The target is a dinitrogenase iron-molybdenum cofactor biosynthesis protein from Methanomicrobiales.

Target sequence: MRICITSKGTDPQDPVEERFGRSPYFLIIDQKTGKWTAVTNPVAADVGGVGPRAAQLLVDNDVSVVITGNVGGNARTALESAGIDVFLVREAATAASAYELYQKGSLQPLF

Starting nanobody, numbered sequentially along the chain: DVQLVESGGGLVQPGGSLRLSCAASESIFSGHAMAWYRQGPGEQRELVAVIYSNGVTIYADSVKGRFTISRDNAKNMVYLLMSNLRPEDTAVYYCNRKLRGPWGQGTQVTVSS

Here is the predicted structure of the unmutated complex.
Amino acid sequence: MRICITSKGTDPQDPVEERFGRSPYFLIIDQKTGKWTAVTNPVAADVGGVGPRAAQLLVDNDVSVVITGNVGGNARTALESAGIDVFLVREAATAASAYELYQKGSLQPLF
Amino acid sequence: DVQLVESGGGLVQPGGSLRLSCAASESIFSGHAMAWYRQGPGEQRELVAVIYSNGVTIYADSVKGRFTISRDNAKNMVYLLMSNLRPEDTAVYYCNRKLRGPWGQGTQVTVSS
């Protein structure tokens, strides 16, 4: 199972990015191996359609769960249609700490 | 190929218990939040409970404290343990991913004295 955290950087100790579609990086952890992979979000600066296109990028990376600060309406629709669960994080400083909170069941699912 | 099979329904007295089972294909089950829905006579289908891959659960207010959803990831199974059943719990119960359709045939639960 692969879980994505929206991040300001490429390292699991970098700060969480609150925005989903405009997140500069997606940090993906493989839950079976514990291995982190950083994916640059090529649509982060685009004019429109950013949320749904970011959701498709997660589909292409076999992501089942995203941990982020907020999700816009069009992005939510795209993630829900793709079967990607969304968990909201407010108080985690890093991607690694956000993932730990998710594993403990401490984050709220958005839908 | 069979994608969803609900079972374990039946006739039960008020205050009784039932355990529903759902066998899902790996493509429906693996990595996804699973849910139970129910549809009573003349009613729209409603969400009863959700269980996420990490074990987080959410319940409709009408069933909190009485129903327990669980999953077995190794067997691709979802369960609904229903306790202290009431006549208003009478419905056809369905399991699925949180996405709509395709639906299985469901399992009938009837609570009647």

All structures and outcomes here are computed, and none has been confirmed by experiment.

The first mutant carries Y52F in the binder's CDR2, where the tyrosine rests against target D85, F87 and P109 and hydrogen bonds to the backbone of target F111. It is predicted to bind better and becomes the baseline. Phenylalanine keeps the packing but loses the hydrogen bond, and binder K98 also loses its bond to that backbone. Binder L47, V50 and I58 now meet target F111, suggesting that nonpolar enclosure suits this residue better than the polar contacts do.

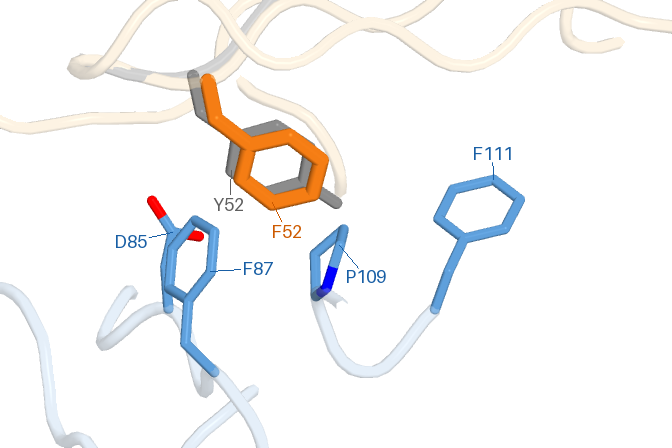
Y52F beside target D85, F87, P109 and F111, with the old side chain gray, the new one orange and target residues blue. In every panel, a dashed line is a polar contact in that particular model; the discussion ignores those that don't recur across predictions.

L99A shortens a CDR3 leucine that lies against target E80. The substitution is predicted to be harmless but no improvement, so the baseline stands. Alanine makes no lasting contact, which implies that the leucine contributes little against this charged helix residue.

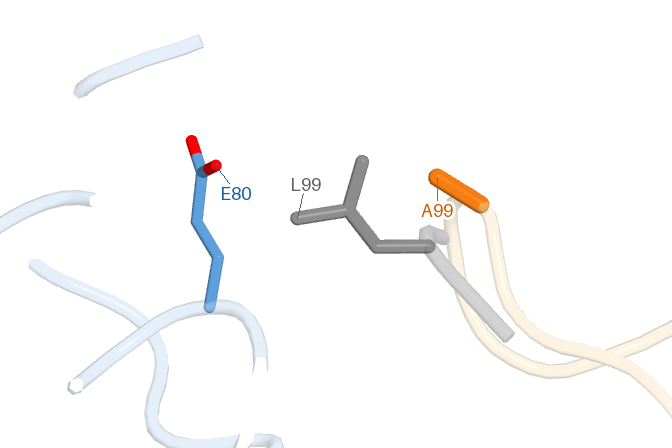
L99A beside target E80.

The next mutant combines A33H in CDR1 with F52N. Binder A33 hydrogen bonds through its backbone to target D85, while F52 covers target D85, F87 and P109. By the model, this mutant is far less likely to bind, and it is dropped. It cannot be placed reliably on the target. Crowding at position 33 or loss of the aromatic ring at 52 could be responsible.

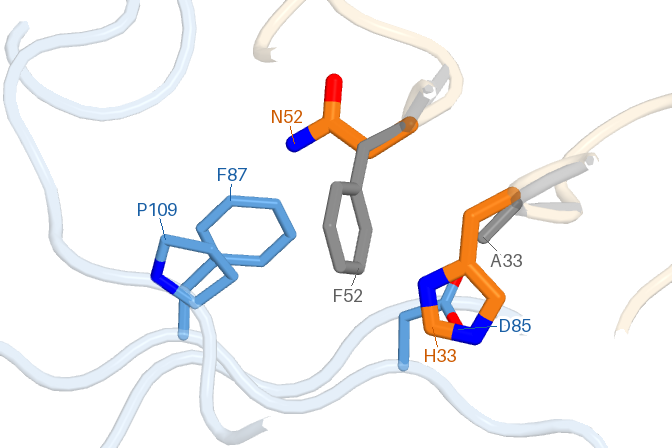
F52N and A33H overlaid on the earlier pose, with target D85, F87 and P109.

H32Q, V50K and V56Q alter a histidine bonded to the backbone of target G83, a valine touching target F111, and a valine touching target G105 and P109. The set is computed to be unfavorable and is not kept. The binder repositions, with K50 forming a salt bridge to target D85, Q56 bonding to the backbone of target G105 and L107, and Q32 grazing target S64. Binder F52 reaches target F111, but L47 and I58 leave it, and A33 loses its backbone bond. The new polar contacts apparently fail to compensate.

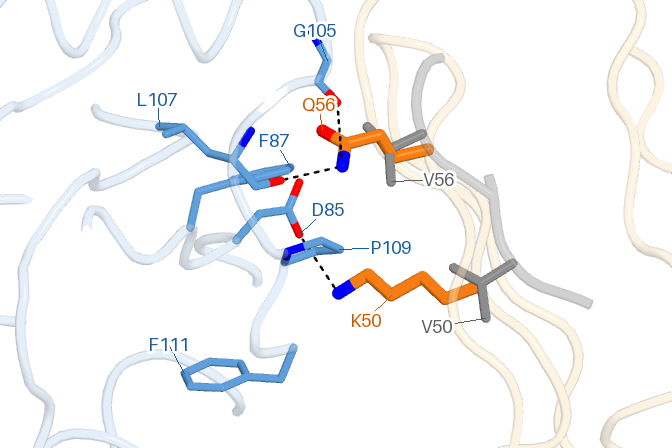
V56Q and V50K with target D85, F87, G105, L107, P109 and F111.

A33I, N54G and L99S are tested together. Binder A33 and L99 contact target D85 and E80, respectively, while N54 in CDR2 sits against target F87 and Y102 and hydrogen bonds to the latter's backbone. The mutant is predicted to bind far worse and is set aside, with no dependable binding geometry. Since shortening L99 alone is tolerated, the bulkier residue at 33 or the missing amide at 54 is the likelier cause.

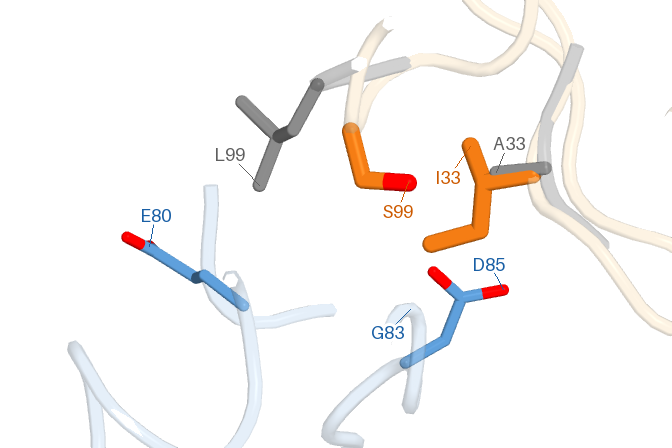
L99S and A33I overlaid on the earlier pose, with target E80, G83 and D85.

N54M changes only the asparagine that contacts target F87 and Y102. This substitution is predicted to be very harmful, and the baseline is retained. The model finds no convincing arrangement of the complex. Methionine is longer and lacks the amide, so the site probably needs asparagine's compact shape, its hydrogen bond to the target backbone, or both.

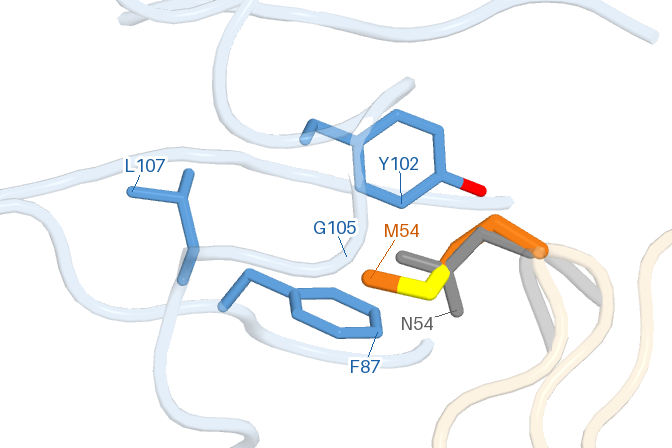
N54M overlaid on the earlier pose, with target F87, Y102, G105 and L107.

G31N, S53V and I58V span CDR1 and CDR2. Binder G31 only brushes target M1, S64, V65 and D85; S53 touches target M1 and hydrogen bonds to target Y102; and I58 touches target F111. The combination is computed to be favorable and becomes the baseline. N31 and V53 both lie against target M1, V58 keeps the F111 contact, and binder V56 gains target F87. The S53 hydrogen bond disappears, as do the bond from binder H32 to target G83 and the links from binder A33 and K98 to target D85. Improved packing may outweigh these polar losses, although no single substitution can be credited.

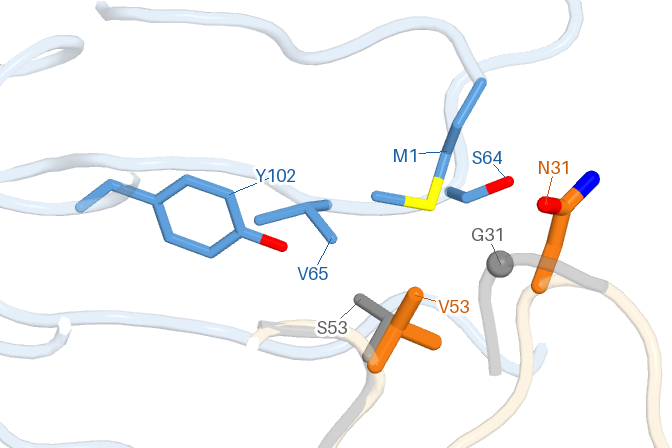
S53V and G31N with target M1, S64, V65 and Y102.

Next come N31Y, F52M and L99M, at residues that contact target M1, the target's D85/F87/P109 patch and target E80, respectively. Predicted binding is much worse, so none is adopted. No reliable complex emerges. Flexible methionine may be a poor replacement for the flat ring at 52, though the other substitutions could contribute.

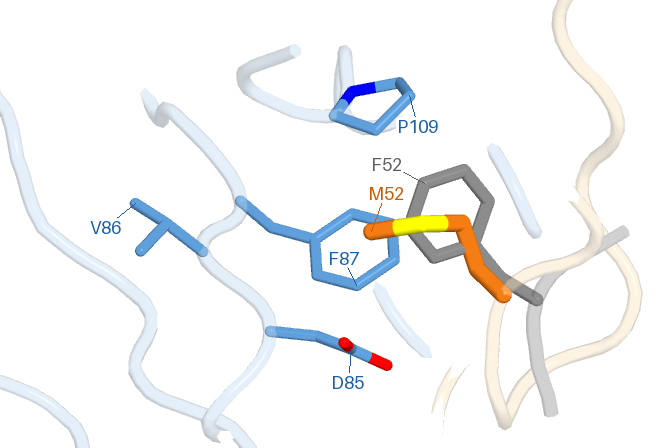
F52M with target D85, V86, F87 and P109.

V56M and V58Y enlarge two CDR2 valines, the first touching target F87, G105 and P109 and the second target F111. The pair is computed to be strongly unfavorable and is discarded. M56 loses target F87, Y58 still meets target F111, and binder A33 regains its backbone bond to target D85. These modest changes do not explain so large a penalty, although the extra bulk may fit poorly.

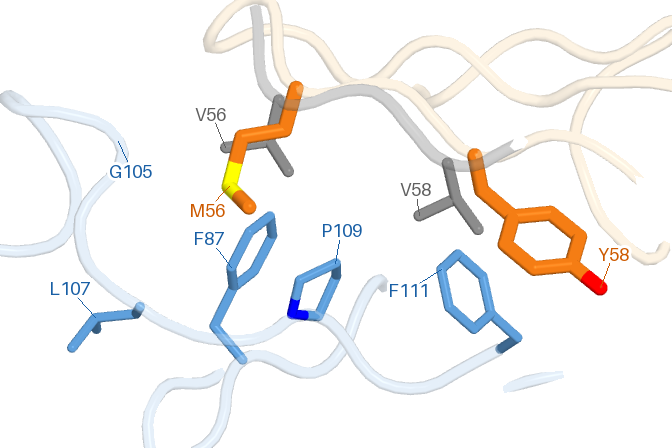
V56M and V58Y with target F87, G105, L107, P109 and F111.

N31I replaces the asparagine against target M1, and R100K replaces a CDR3 arginine that skims target S81 and G83. The mutant is about as likely to bind as the baseline, by the model, and is not adopted. I31 makes only faint contact with target M1, K100 has no persistent partner, and binder K98 recovers its salt bridge to target D85. Either these changes matter little or they cancel.

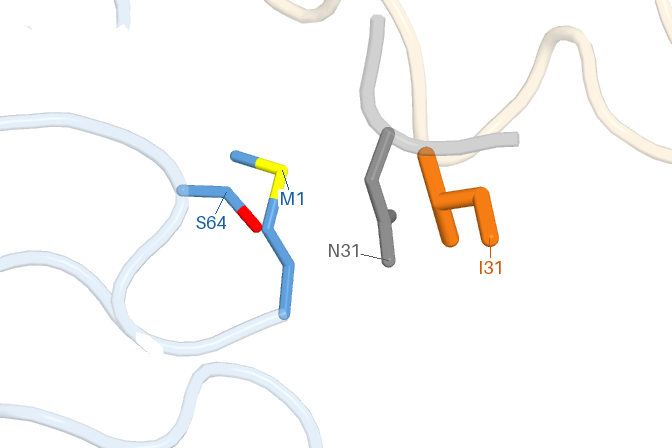
N31I with target M1 and S64.

In the N31F and A33Q mutant, the original binder residues rest against target M1 and lightly touch target D85, respectively. The pair is predicted to be very harmful and is not carried forward. F31 hardly reaches target M1, whereas Q33 lies against target D85 and hydrogen bonds to it. The added bond does not rescue the mutant, perhaps because one or both positions have little room for a large side chain.

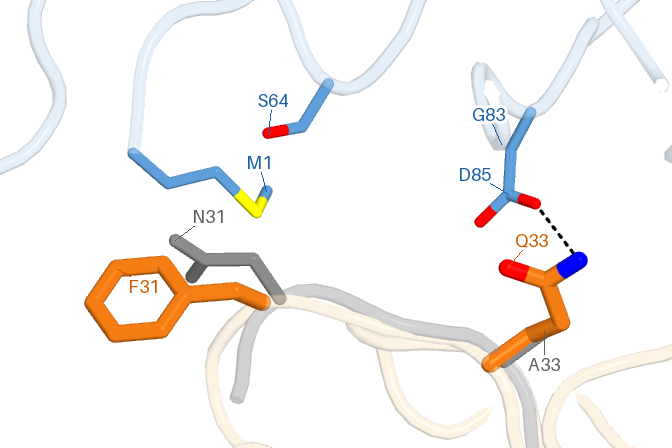
A33Q and N31F with target M1, S64, G83 and D85.

V53L lengthens the CDR2 side chain next to target M1. Predicted binding is essentially unchanged, and valine stays. Leucine preserves the same contact, suggesting that either aliphatic residue can serve beside the target's methionine.

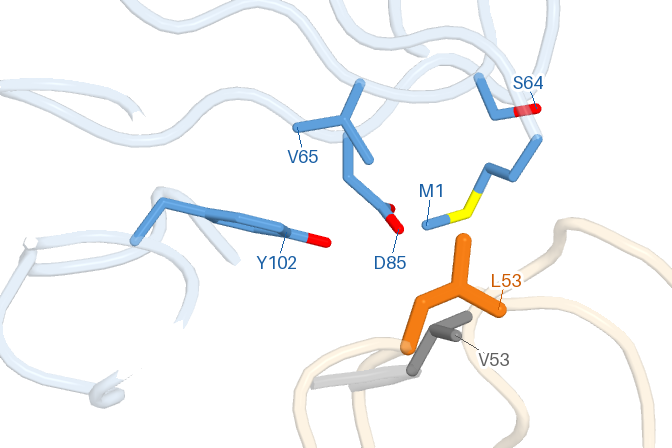
V53L with target M1, S64, V65, D85 and Y102.

N31M and N54Y exchange the asparagine at target M1 and the one at target F87 and Y102. The mutant is much less likely to bind, by the model, and the baseline holds. Its placement on the target is uncertain. As with N54M, losing the amide at 54 may suffice, but N31M is not tested alone.

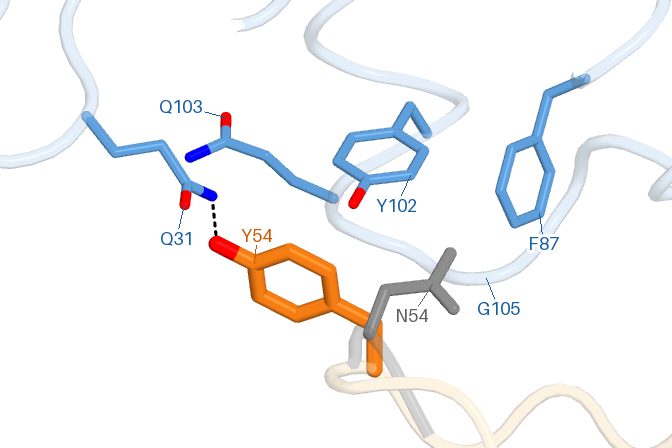
N54Y with target Q31, F87, Y102, Q103 and G105.

N31F, N54S and V58P change the same two asparagines along with the valine against target F111. This set is predicted to bind far worse and is dropped, again without a well-defined complex. Serine may be too short to reproduce the bond to target Y102, proline may distort the binder's strand, and the bulk of F31 could add to the cost.

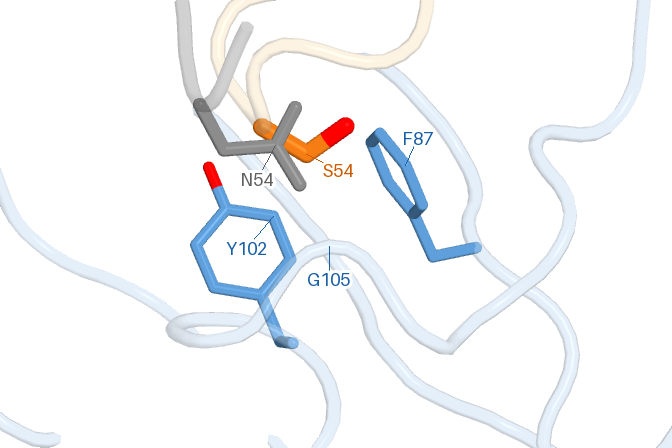
N54S overlaid on the earlier pose, with target F87, Y102 and G105.

Another mutant joins N54I, V56T and R97Y. Binder N54 bonds to target Y102, V56 contacts target F87, G105 and P109, and R97 in CDR3 grazes target G83. The computed effect is highly unfavorable, leaving the baseline in place. The model cannot settle on a binding mode. Isoleucine cannot supply the side-chain hydrogen bond and threonine adds polarity at a nonpolar contact, but the individual effects are unresolved.

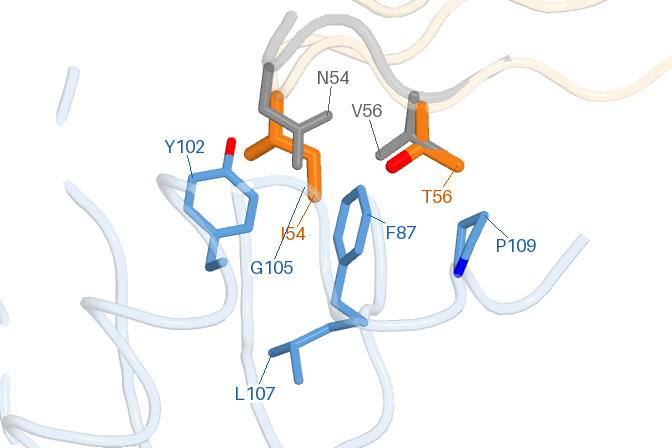
N54I and V56T overlaid on the earlier pose, with target F87, Y102, G105, L107 and P109.

A33F, F52V and R100Y affect the alanine near target D85, the ring over target D85, F87 and P109, and the arginine near target S81 and G83. Together they are predicted to be severely harmful and are not kept. No credible docking results. The outcome fits a preference for a small residue at 33 and an aromatic one at 52, without isolating either.

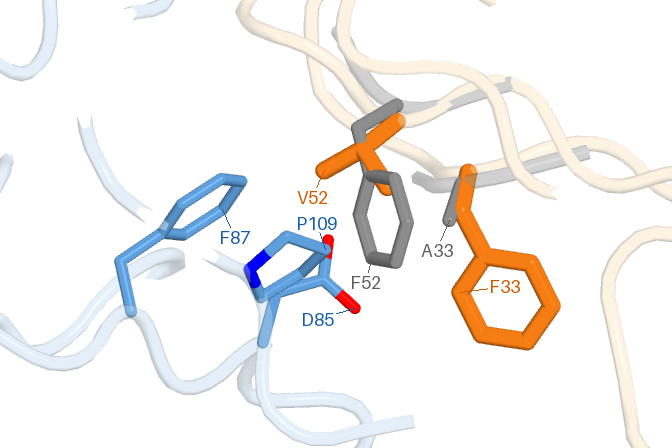
F52V and A33F overlaid on the earlier pose, with target D85, F87 and P109.

L99A and R100L replace the leucine against target E80 and the arginine that brushes target S81 and G83. The mutant is predicted to bind better and becomes the baseline. A99 lightly touches target E80 and G83, and L100 makes no consistent contact, so the contacts do not explain the gain. L99A alone is neutral in an earlier baseline, which points tentatively to R100L or to the pairing.

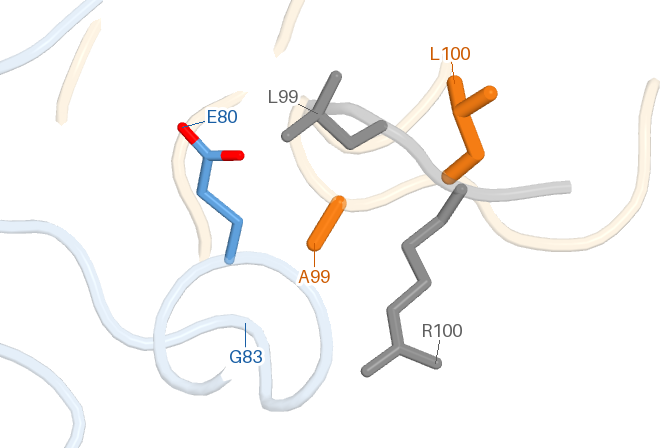
L99A and R100L with target E80 and G83, the old binder overlaid on the new pose.

The best design overall carries G31N, Y52F, S53V, I58V, L99A and R100L. It is predicted to bind far better than the starting nanobody, with moderate confidence in the modelled interface.

Final sequence: DVQLVESGGGLVQPGGSLRLSCAASESIFSNHAMAWYRQGPGEQRELVAVIFVNGVTVYADSVKGRFTISRDNAKNMVYLLMSNLRPEDTAVYYCNRKALGPWGQGTQVTVSS

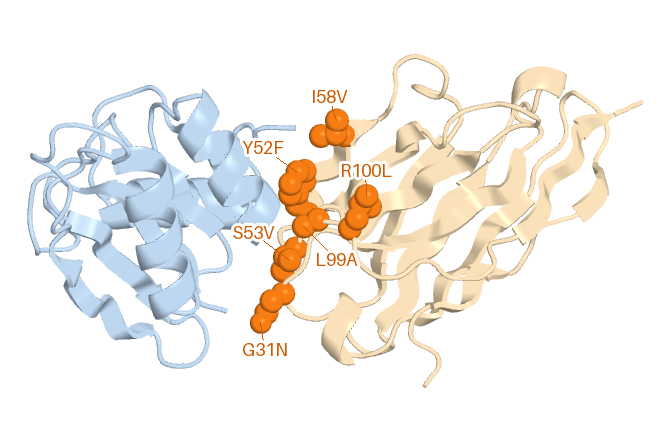
The final complex, with the target pale blue, the binder pale orange and side chains that differ from the start as orange spheres.

Against this target, the predictions favor a largely nonpolar interface centered on CDR2. Binder F52 supplies a ring over target D85, F87 and P109, and N54 supplies a compact amide that bonds to the backbone of target Y102. Aliphatic residues at binder 47, 50 and 58 surround target F111, while V56 fits against target F87, G105 and P109. Target M1 is met by binder N31 and by valine or leucine at 53. CDR3 needs little direct contact.

The predictions most clearly disfavor replacing binder N54. With weaker evidence, drawn only from combined substitutions, they also disfavor removing the ring at 52, enlarging A33, placing aromatics at 31, and putting bulky or polar residues at 50, 56 and 58. Extra hydrogen bonds or salt bridges to target D85 bring no evident predicted benefit, and appear a poor trade for nonpolar packing.